The target is the putative HTH-type transcriptional regulator YgaV: MNETDALAAFASISSATRLRILKLLVEAGTNGLSAGEIAAAVGATPSRTSFHLSNMSEAGLVTSSRMARQITYRLDFAVVGALMRYILEDCCKNNPTVRACCVTDGGC

The starting design is an 84-residue minibinder: SRVEREILNIFKNAKSFEELSELLLKKAEELLEQFKNDAEALFDGFGFIFQQIQKLYPDPKDPKLKRQKKELMRRLNAVAARHE

The two are predicted to dock like this:
Amino acid sequence: MNETDALAAFASISSATRLRILKLLVEAGTNGLSAGEIAAAVGATPSRTSFHLSNMSEAGLVTSSRMARQITYRLDFAVVGALMRYILEDCCKNNPTVRACCVTDGGC
Amino acid sequence: SRVEREILNIFKNAKSFEELSELLLKKAEELLEQFKNDAEALFDGFGFIFQQIQKLYPDPKDPKLKRQKKELMRRLNAVAARHE
């Protein structure tokens, strides 16, 4: 993951609604969620939900596919993992204190 | 709404994906200018464009159309980002 991709991903999740969508898609796992399910969960209109999903998709965080007659949205866990790795390894240079915090609940 | 009807007419009248892309990008610029002080109206307008694209072209199988859709989405998102 390069700096441009990381910046796009950070900008996308730097929104309360999009962060909530990310958390919902983490819970949904490989099953994903429809736009209607996402809209209901975050209390947004269909148009607003489509705006957020388009933003997250352009940032590489979300993918969609058609299952029968329904569009299902999923988090790209590999991209999320790459973003975390970018922060830890590139930005923080694998600082031992930072790395230790990541593996323990109370370490910070 | 009138904005939604105008957008639907673009989808109805465009004779190719290339023409659709040109008209939608032009509409996106018009929305940005028309609603530059009304973030809610901008979100609704761009959101409706994205909703219609995904509804009509959810998973294009033709590789050329796939690339064209991806480029259109990228450019529309770039126009939307200029609001900020």

The site centres on a target helix bearing Pro46, Ser47, Arg48, Ser50, Phe51, His52, Ser54, Asn55 and Glu58. The target's preceding loop adds Thr45, and its strands add Ser64, Arg66, Ile71 and Tyr73. The binder faces this surface with its third and fourth helices. All structures and binding effects here are computed predictions, not laboratory measurements.

## Mutant 1: E40I

Problem: Binder Glu40, in helix 3, forms a salt bridge with target Arg48. Suppose E40I is present. Is the result predicted to be a poorer binder?

Solution: Yes, a poorer one in the prediction, with no reliable placement on the target. Isoleucine cannot pair with arginine's charge, which probably removes an anchor. The starting design remains the current lead.

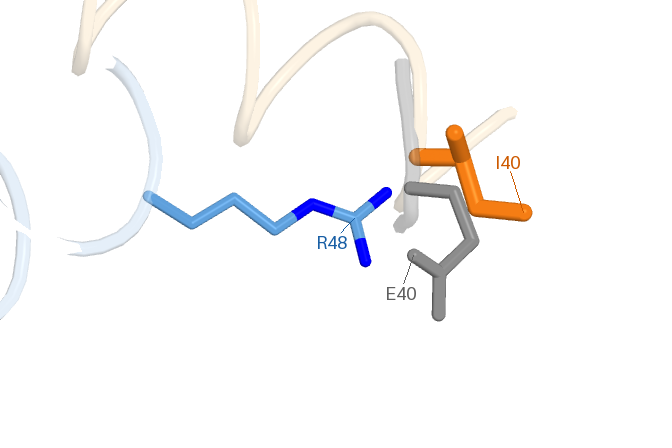
E40I beside target Arg48, with the old side chain gray, the new one orange and the target blue. Each close-up shows one of several predicted models, with close polar atoms joined by dashes; the discussion ignores those that don't recur across predictions.

## Mutant 2: N37D, F50L, Q51E, Q68E

Problem: In binder helix 3, Phe50 rests against target Ser50, Phe51 and Ser54, and Gln51 against target Pro46. The binder's Asn37 (loop) and Gln68 (helix 4) make no lasting contact. If you try N37D, F50L, Q51E and Q68E together, what do you anticipate for binding?

Solution: A predicted decline, with no dependable pose. Shrinking the side chain at position 50 may cost packing, but the four effects cannot be separated.

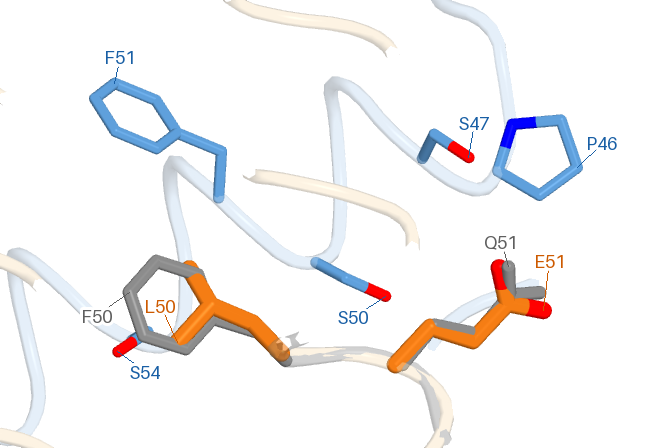
F50L and Q51E with target Pro46, Ser47, Ser50, Phe51 and Ser54.

## Mutant 3: F50H

Problem: Now only binder Phe50 changes, the ring lying on target Ser50, Phe51 and Ser54. Would one expect F50H to bind less well than the current lead?

Solution: Yes, weaker binding is expected, and the complex is uncertain. Histidine's polar ring is probably a poorer partner for target Phe51.

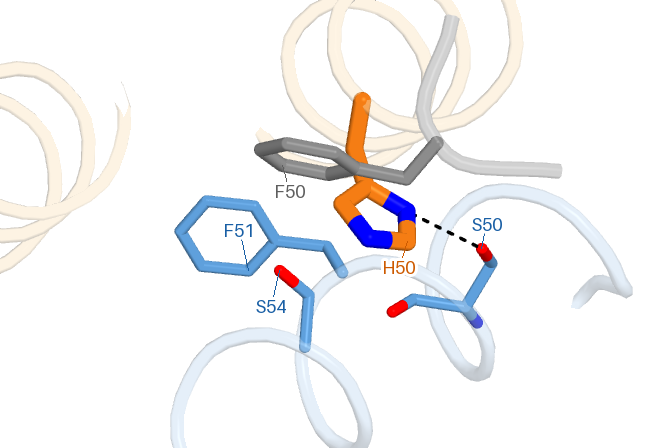
F50H with target Ser50, Phe51 and Ser54.

## Mutant 4: P58F

Problem: Pro58, in a binder loop, touches target Ile71. Suppose we introduce P58F. Does the predicted binding suffer?

Solution: No, it improves, and this mutant becomes the current lead. Phe58 reaches target Ser64, Ser65 and Arg66 as well as Ile71, so wider coverage may explain the gain. Meanwhile, contact with target Ser50 passes from binder Phe50 to binder Gln51.

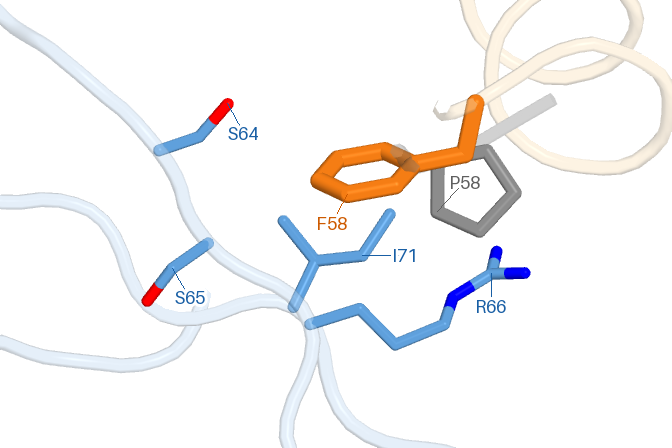
P58F with target Ser64, Ser65, Arg66 and Ile71.

## Mutant 5: F46M

Problem: Binder Phe46, in helix 3, leans on target Phe51. If you try F46M, what outcome do you anticipate?

Solution: A predicted improvement, and the change is kept. Met46 touches the same residue, so the contacts alone do not explain it; perhaps a flexible chain fits the target's ring more comfortably.

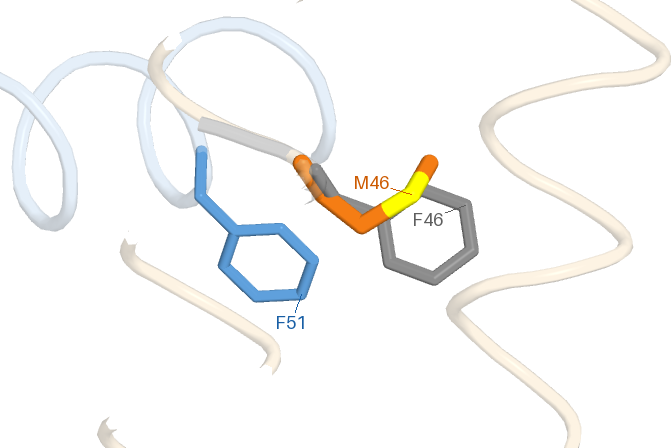
F46M with target Phe51.

## Mutant 6: D44E

Problem: Binder Asp44, in helix 3, hydrogen-bonds to target Thr45 and forms a salt bridge with target Arg48. Would one expect D44E to weaken binding?

Solution: No, comparable binding is expected, and the lead stands. Glu44 keeps the hydrogen bond and lies along target Thr45, Ser47 and Arg48. The salt bridge and some neighbouring contacts disappear, so gains and losses may cancel.

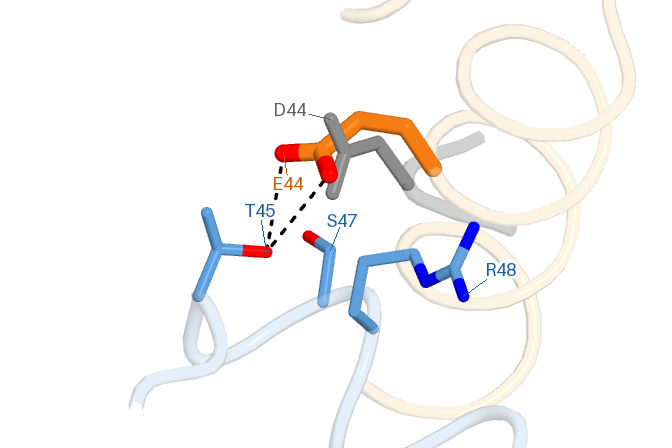
D44E with target Thr45, Ser47 and Arg48.

## Mutant 7: F43E

Problem: Binder Phe43, in helix 3, sits against target Phe51 and His52. Suppose F43E is present. Is this a poorer binder in the prediction?

Solution: No, it is predicted to be a better one, and it takes the lead. Glu43 still touches target Phe51, while forming a salt bridge with target Arg48 and a hydrogen bond to target His52. Binder Glu40 and Asp44 give up their bridges to that arginine, suggesting that position 43 serves it better. Binder Gln54 also gains contacts with target Arg66 and Ile71.

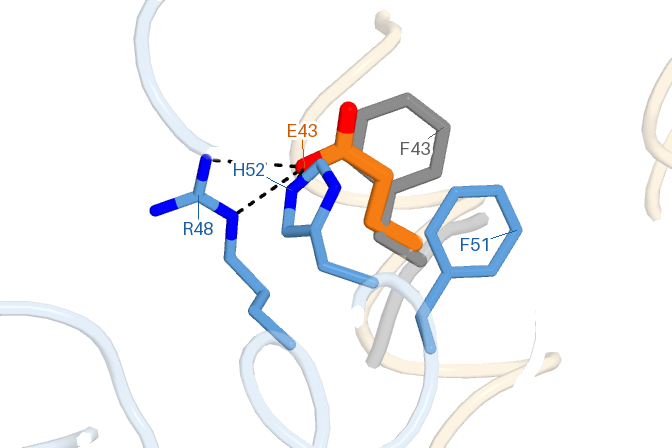
F43E with target Arg48, Phe51 and His52.

## Mutant 8: Q51L

Problem: Binder Gln51 now hydrogen-bonds to target Ser47 and touches target Ser50. What do you anticipate if you try Q51L?

Solution: Essentially no change in predicted binding, so the lead stays. Leu51 covers target Pro46, Ser47 and Ser50, and that packing plausibly offsets the lost hydrogen bond.

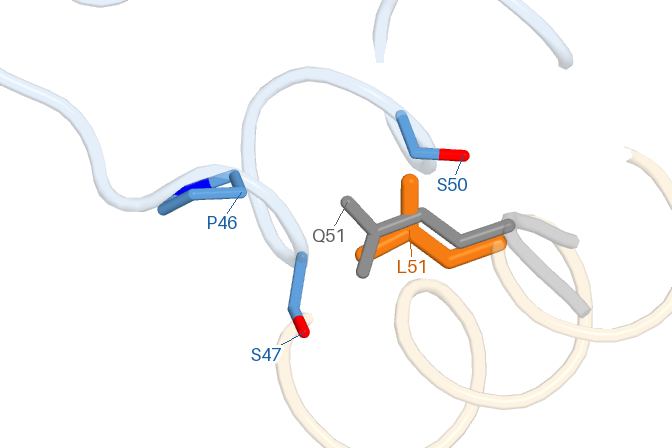
Q51L with target Pro46, Ser47 and Ser50.

## Mutant 9: D44E, Q51K, F58P, E84Q

Problem: Binder Asp44 contacts target Thr45 and Arg48, and binder Gln51 contacts target Ser47 and Ser50. The binder's Phe58 by now has no stable partner, while its terminal Glu84 pairs with target Arg18. Would one expect D44E, Q51K, F58P and E84Q together to weaken binding?

Solution: No, one would expect better binding, and all four are carried forward. Glu44 lies along target Thr45, Ser47 and Arg48, Lys51 meets target Pro46, and the restored Pro58 meets target Arg66. Gln84 loses the salt bridge. No single change can take the credit; D44E alone is neutral in an earlier lead.

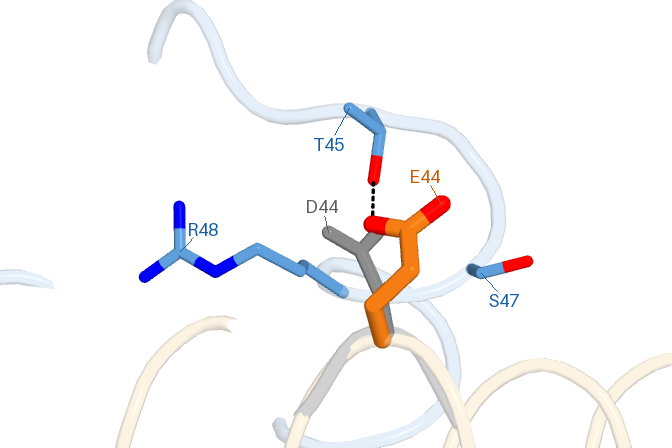
D44E with target Thr45, Ser47 and Arg48.

## Mutant 10: G47S

Problem: Binder Gly47, in helix 3, only grazes target Ser47, Ser50 and Phe51. Suppose we make G47S. Is a poorer binder predicted?

Solution: Yes, a far poorer one, for which the prediction finds no convincing pose. The helices probably approach too closely here to admit even a small side chain.

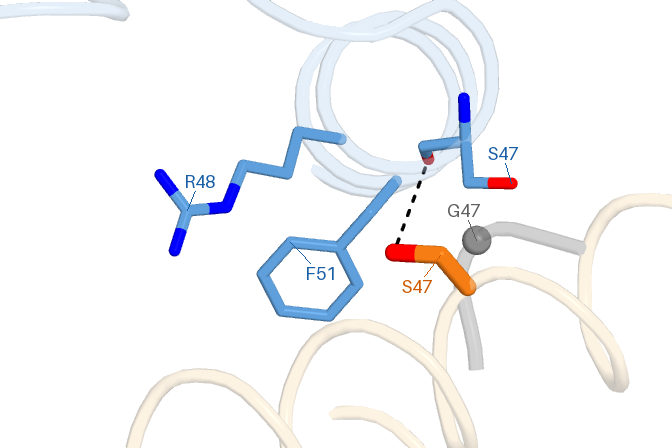
G47S with target Ser47, Arg48 and Phe51.

## Mutant 11: E43Y

Problem: Binder Glu43 engages target Arg48, Phe51 and His52. If you try E43Y, what happens to predicted binding?

Solution: It declines. Tyr43 retains only the contact with target Phe51. Binder Glu40 resumes its salt bridge with target Arg48, but this apparently cannot replace the polar bonds lost at position 43.

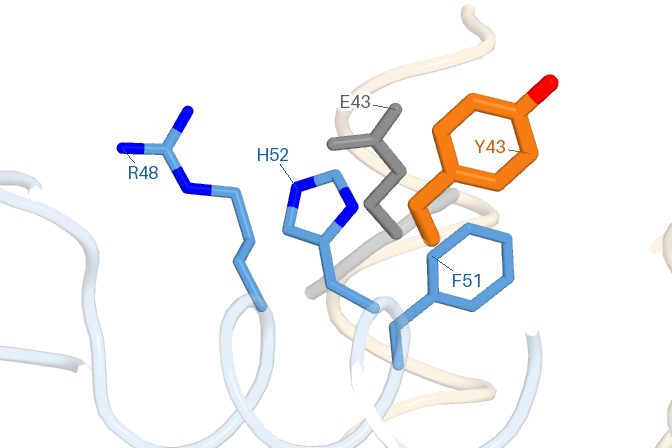
E43Y with target Arg48, Phe51 and His52.

## Mutant 12: E43R

Problem: The current lead still has Glu43, bonded to target Arg48 and His52. Would one expect the E43R mutant to bind less well?

Solution: Yes, far weaker binding is expected, with no trustworthy arrangement of the pair. A positive charge facing target Arg48 likely turns attraction into repulsion.

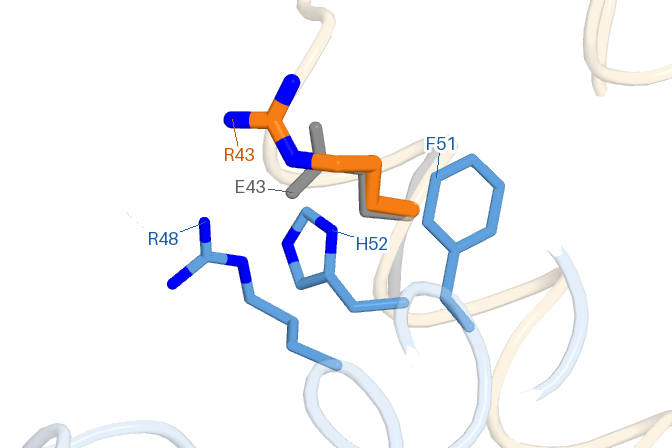
E43R, overlaid on the lead's pose, with target Arg48, Phe51 and His52.

## Mutant 13: F50M

Problem: Binder Phe50 lies on target Ser50, Phe51 and Ser54. Suppose F50M is present. Does the modelled binding get worse?

Solution: No, it is about as good as before, and the lead keeps Phe50. Met50 holds on to target Phe51 and Ser54, while binder Asn77 gains a hydrogen bond to the backbone of target Asn55. A well-fitting hydrophobic chain seems sufficient here, even without a ring.

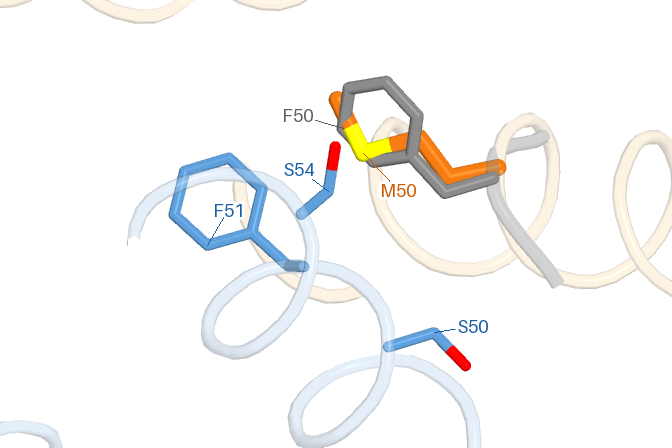
F50M with target Ser50, Phe51 and Ser54.

## Mutant 14: E44Y, F48L, F50Y, K51N

Problem: Along binder helix 3, Glu44 contacts target Thr45, Ser47 and Arg48; Phe48 brushes target Ser47; Phe50 covers target Ser50, Phe51 and Ser54; and Lys51 meets target Pro46. What do you anticipate from combining E44Y, F48L, F50Y and K51N?

Solution: A large predicted decline, leaving the binder's placement unresolved. Two tyrosines may crowd the interface, though no change is isolated.

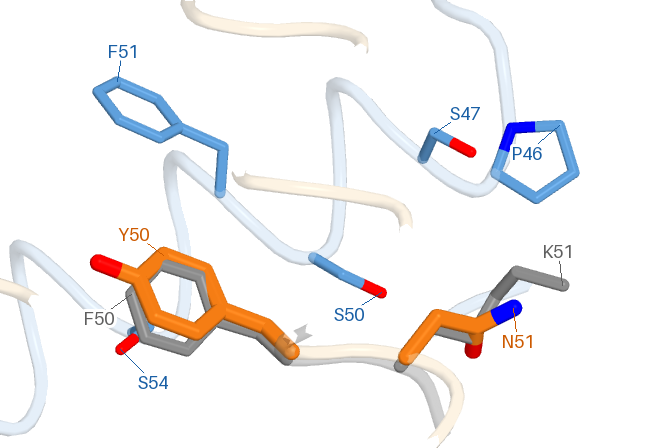
F50Y and K51N with target Pro46, Ser47, Ser50, Phe51 and Ser54.

## Mutant 15: G47T

Problem: Return to binder Gly47 and its light touch on target Ser47, Ser50 and Phe51. Would one expect G47T to bind less well than the current lead?

Solution: Yes, much weaker binding is expected, again without a reliable pose. Threonine is bulkier than serine, and the two results together suggest there is no spare room.

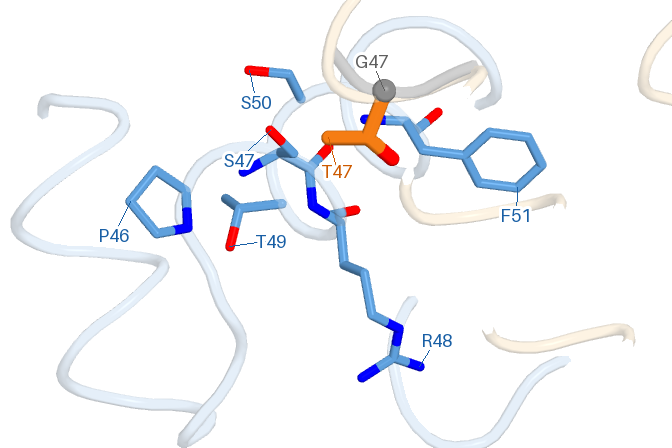
G47T, overlaid on the lead's pose, with target residues Pro46 through Phe51.

## Mutant 16: E43Y, M46E, F50W, A80E

Problem: The binder's Glu43, Met46 and Phe50, with Ala80 from helix 4, all touch target Phe51. Suppose E43Y, M46E, F50W and A80E are present. Is a poorer binder predicted?

Solution: Yes, a far poorer one is predicted, with no well-defined complex. Placing two carboxylates against a hydrophobic ring is probably costly. E43Y is unfavorable by itself, but the others' shares are unknown.

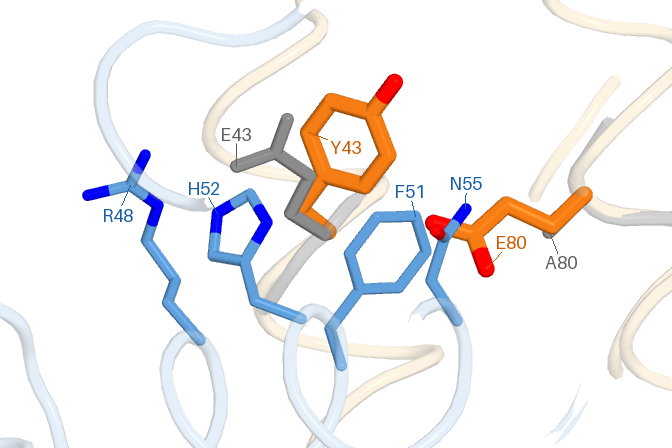
E43Y and A80E, overlaid on the lead's pose, with target Arg48, Phe51, His52 and Asn55.

## Mutant 17: E44D, F48H, P58W, N77Y

Problem: Binder Glu44 hydrogen-bonds to target Thr45, binder Phe48 skims target Ser47, and binder Pro58 touches target Arg66. In binder helix 4, Asn77 hydrogen-bonds to target Ser54 and touches target Glu58. If you try E44D, F48H, P58W and N77Y, what do you anticipate?

Solution: A steep decline in predicted binding. Asp44 keeps the bond to target Thr45, His48 engages target Ser47, and Tyr77 spreads across target Phe51, Ser54, Asn55 and Glu58. However, Trp58 finds no steady partner, and binder Phe50, Lys51 and Arg74 each lose a contact. The bulkier residues may shift the binder, but these contacts do not readily explain so large a drop.

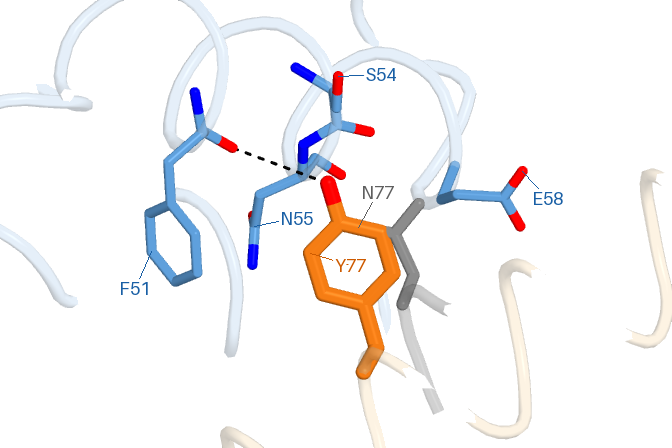
N77Y with target Phe51, Ser54, Asn55 and Glu58.

## Mutant 18: E40Q, E44H, R74H, N77Y

Problem: Binder Glu40 and Glu44 both touch target Arg48, while Arg74 and Asn77 in binder helix 4 both touch target Glu58. Would one expect E40Q, E44H, R74H and N77Y together to weaken binding?

Solution: Yes, far weaker binding is expected. His74 and Tyr77 hydrogen-bond to target Glu58 and Asn55 respectively, but Gln40 scarcely reaches target Arg48, His44 keeps only target Ser47, and binder Glu43 loses its bond to target His52. Removing two acids near the arginine may contribute, as may N77Y, which is never tested alone.

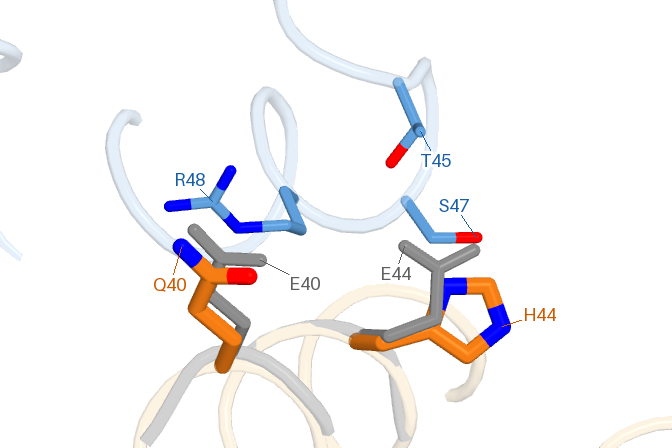
E44H and E40Q with target Thr45, Ser47 and Arg48.

## What the target wants

The best design overall is mutant 9, with a confidently modelled interface and far better predicted binding than the start. It carries F43E, D44E, F46M, Q51K and E84Q: SRVEREILNIFKNAKSFEELSELLLKKAEELLEQFKNDAEALEEGMGFIFKQIQKLYPDPKDPKLKRQKKELMRRLNAVAARHQ

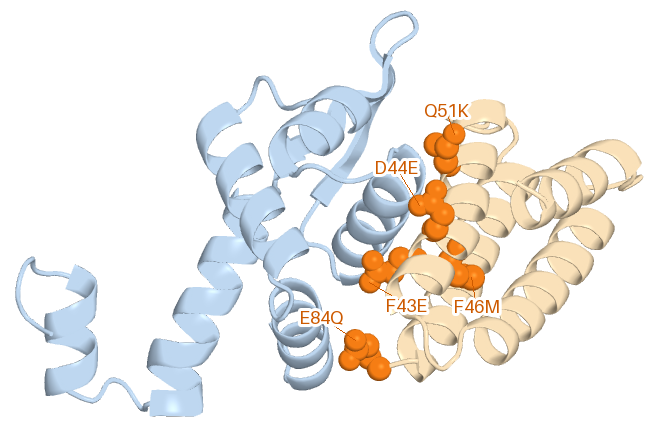
The final complex, with the target pale blue, the binder pale orange and side chains that differ from the start as orange spheres.

The predictions favor a binder whose third helix lies close against the target helix, with glycine at binder position 47. They favor glutamate at binder position 43, where it reaches both target Arg48 and His52, flanked by acids at binder positions 40 and 44. Around target Phe51 they favor hydrophobic binder side chains: methionine over phenylalanine at 46, and either one at 50, with Ala80 alongside.

Binder position 51 appears more tolerant, as glutamine and leucine fare alike and the best design has lysine. At the edges, binder Gln54 and Pro58 meet the target's strands, and binder Arg74 and Asn77 meet target Glu58, although none is shown to be the best choice there.

The predictions argue against even a small side chain at binder position 47, an aromatic or especially a positive residue at 43, histidine at 50 and isoleucine at 40. Less certainly, since the evidence comes from combined changes, they also argue against acids at 46 and 80 and tyrosine at 77.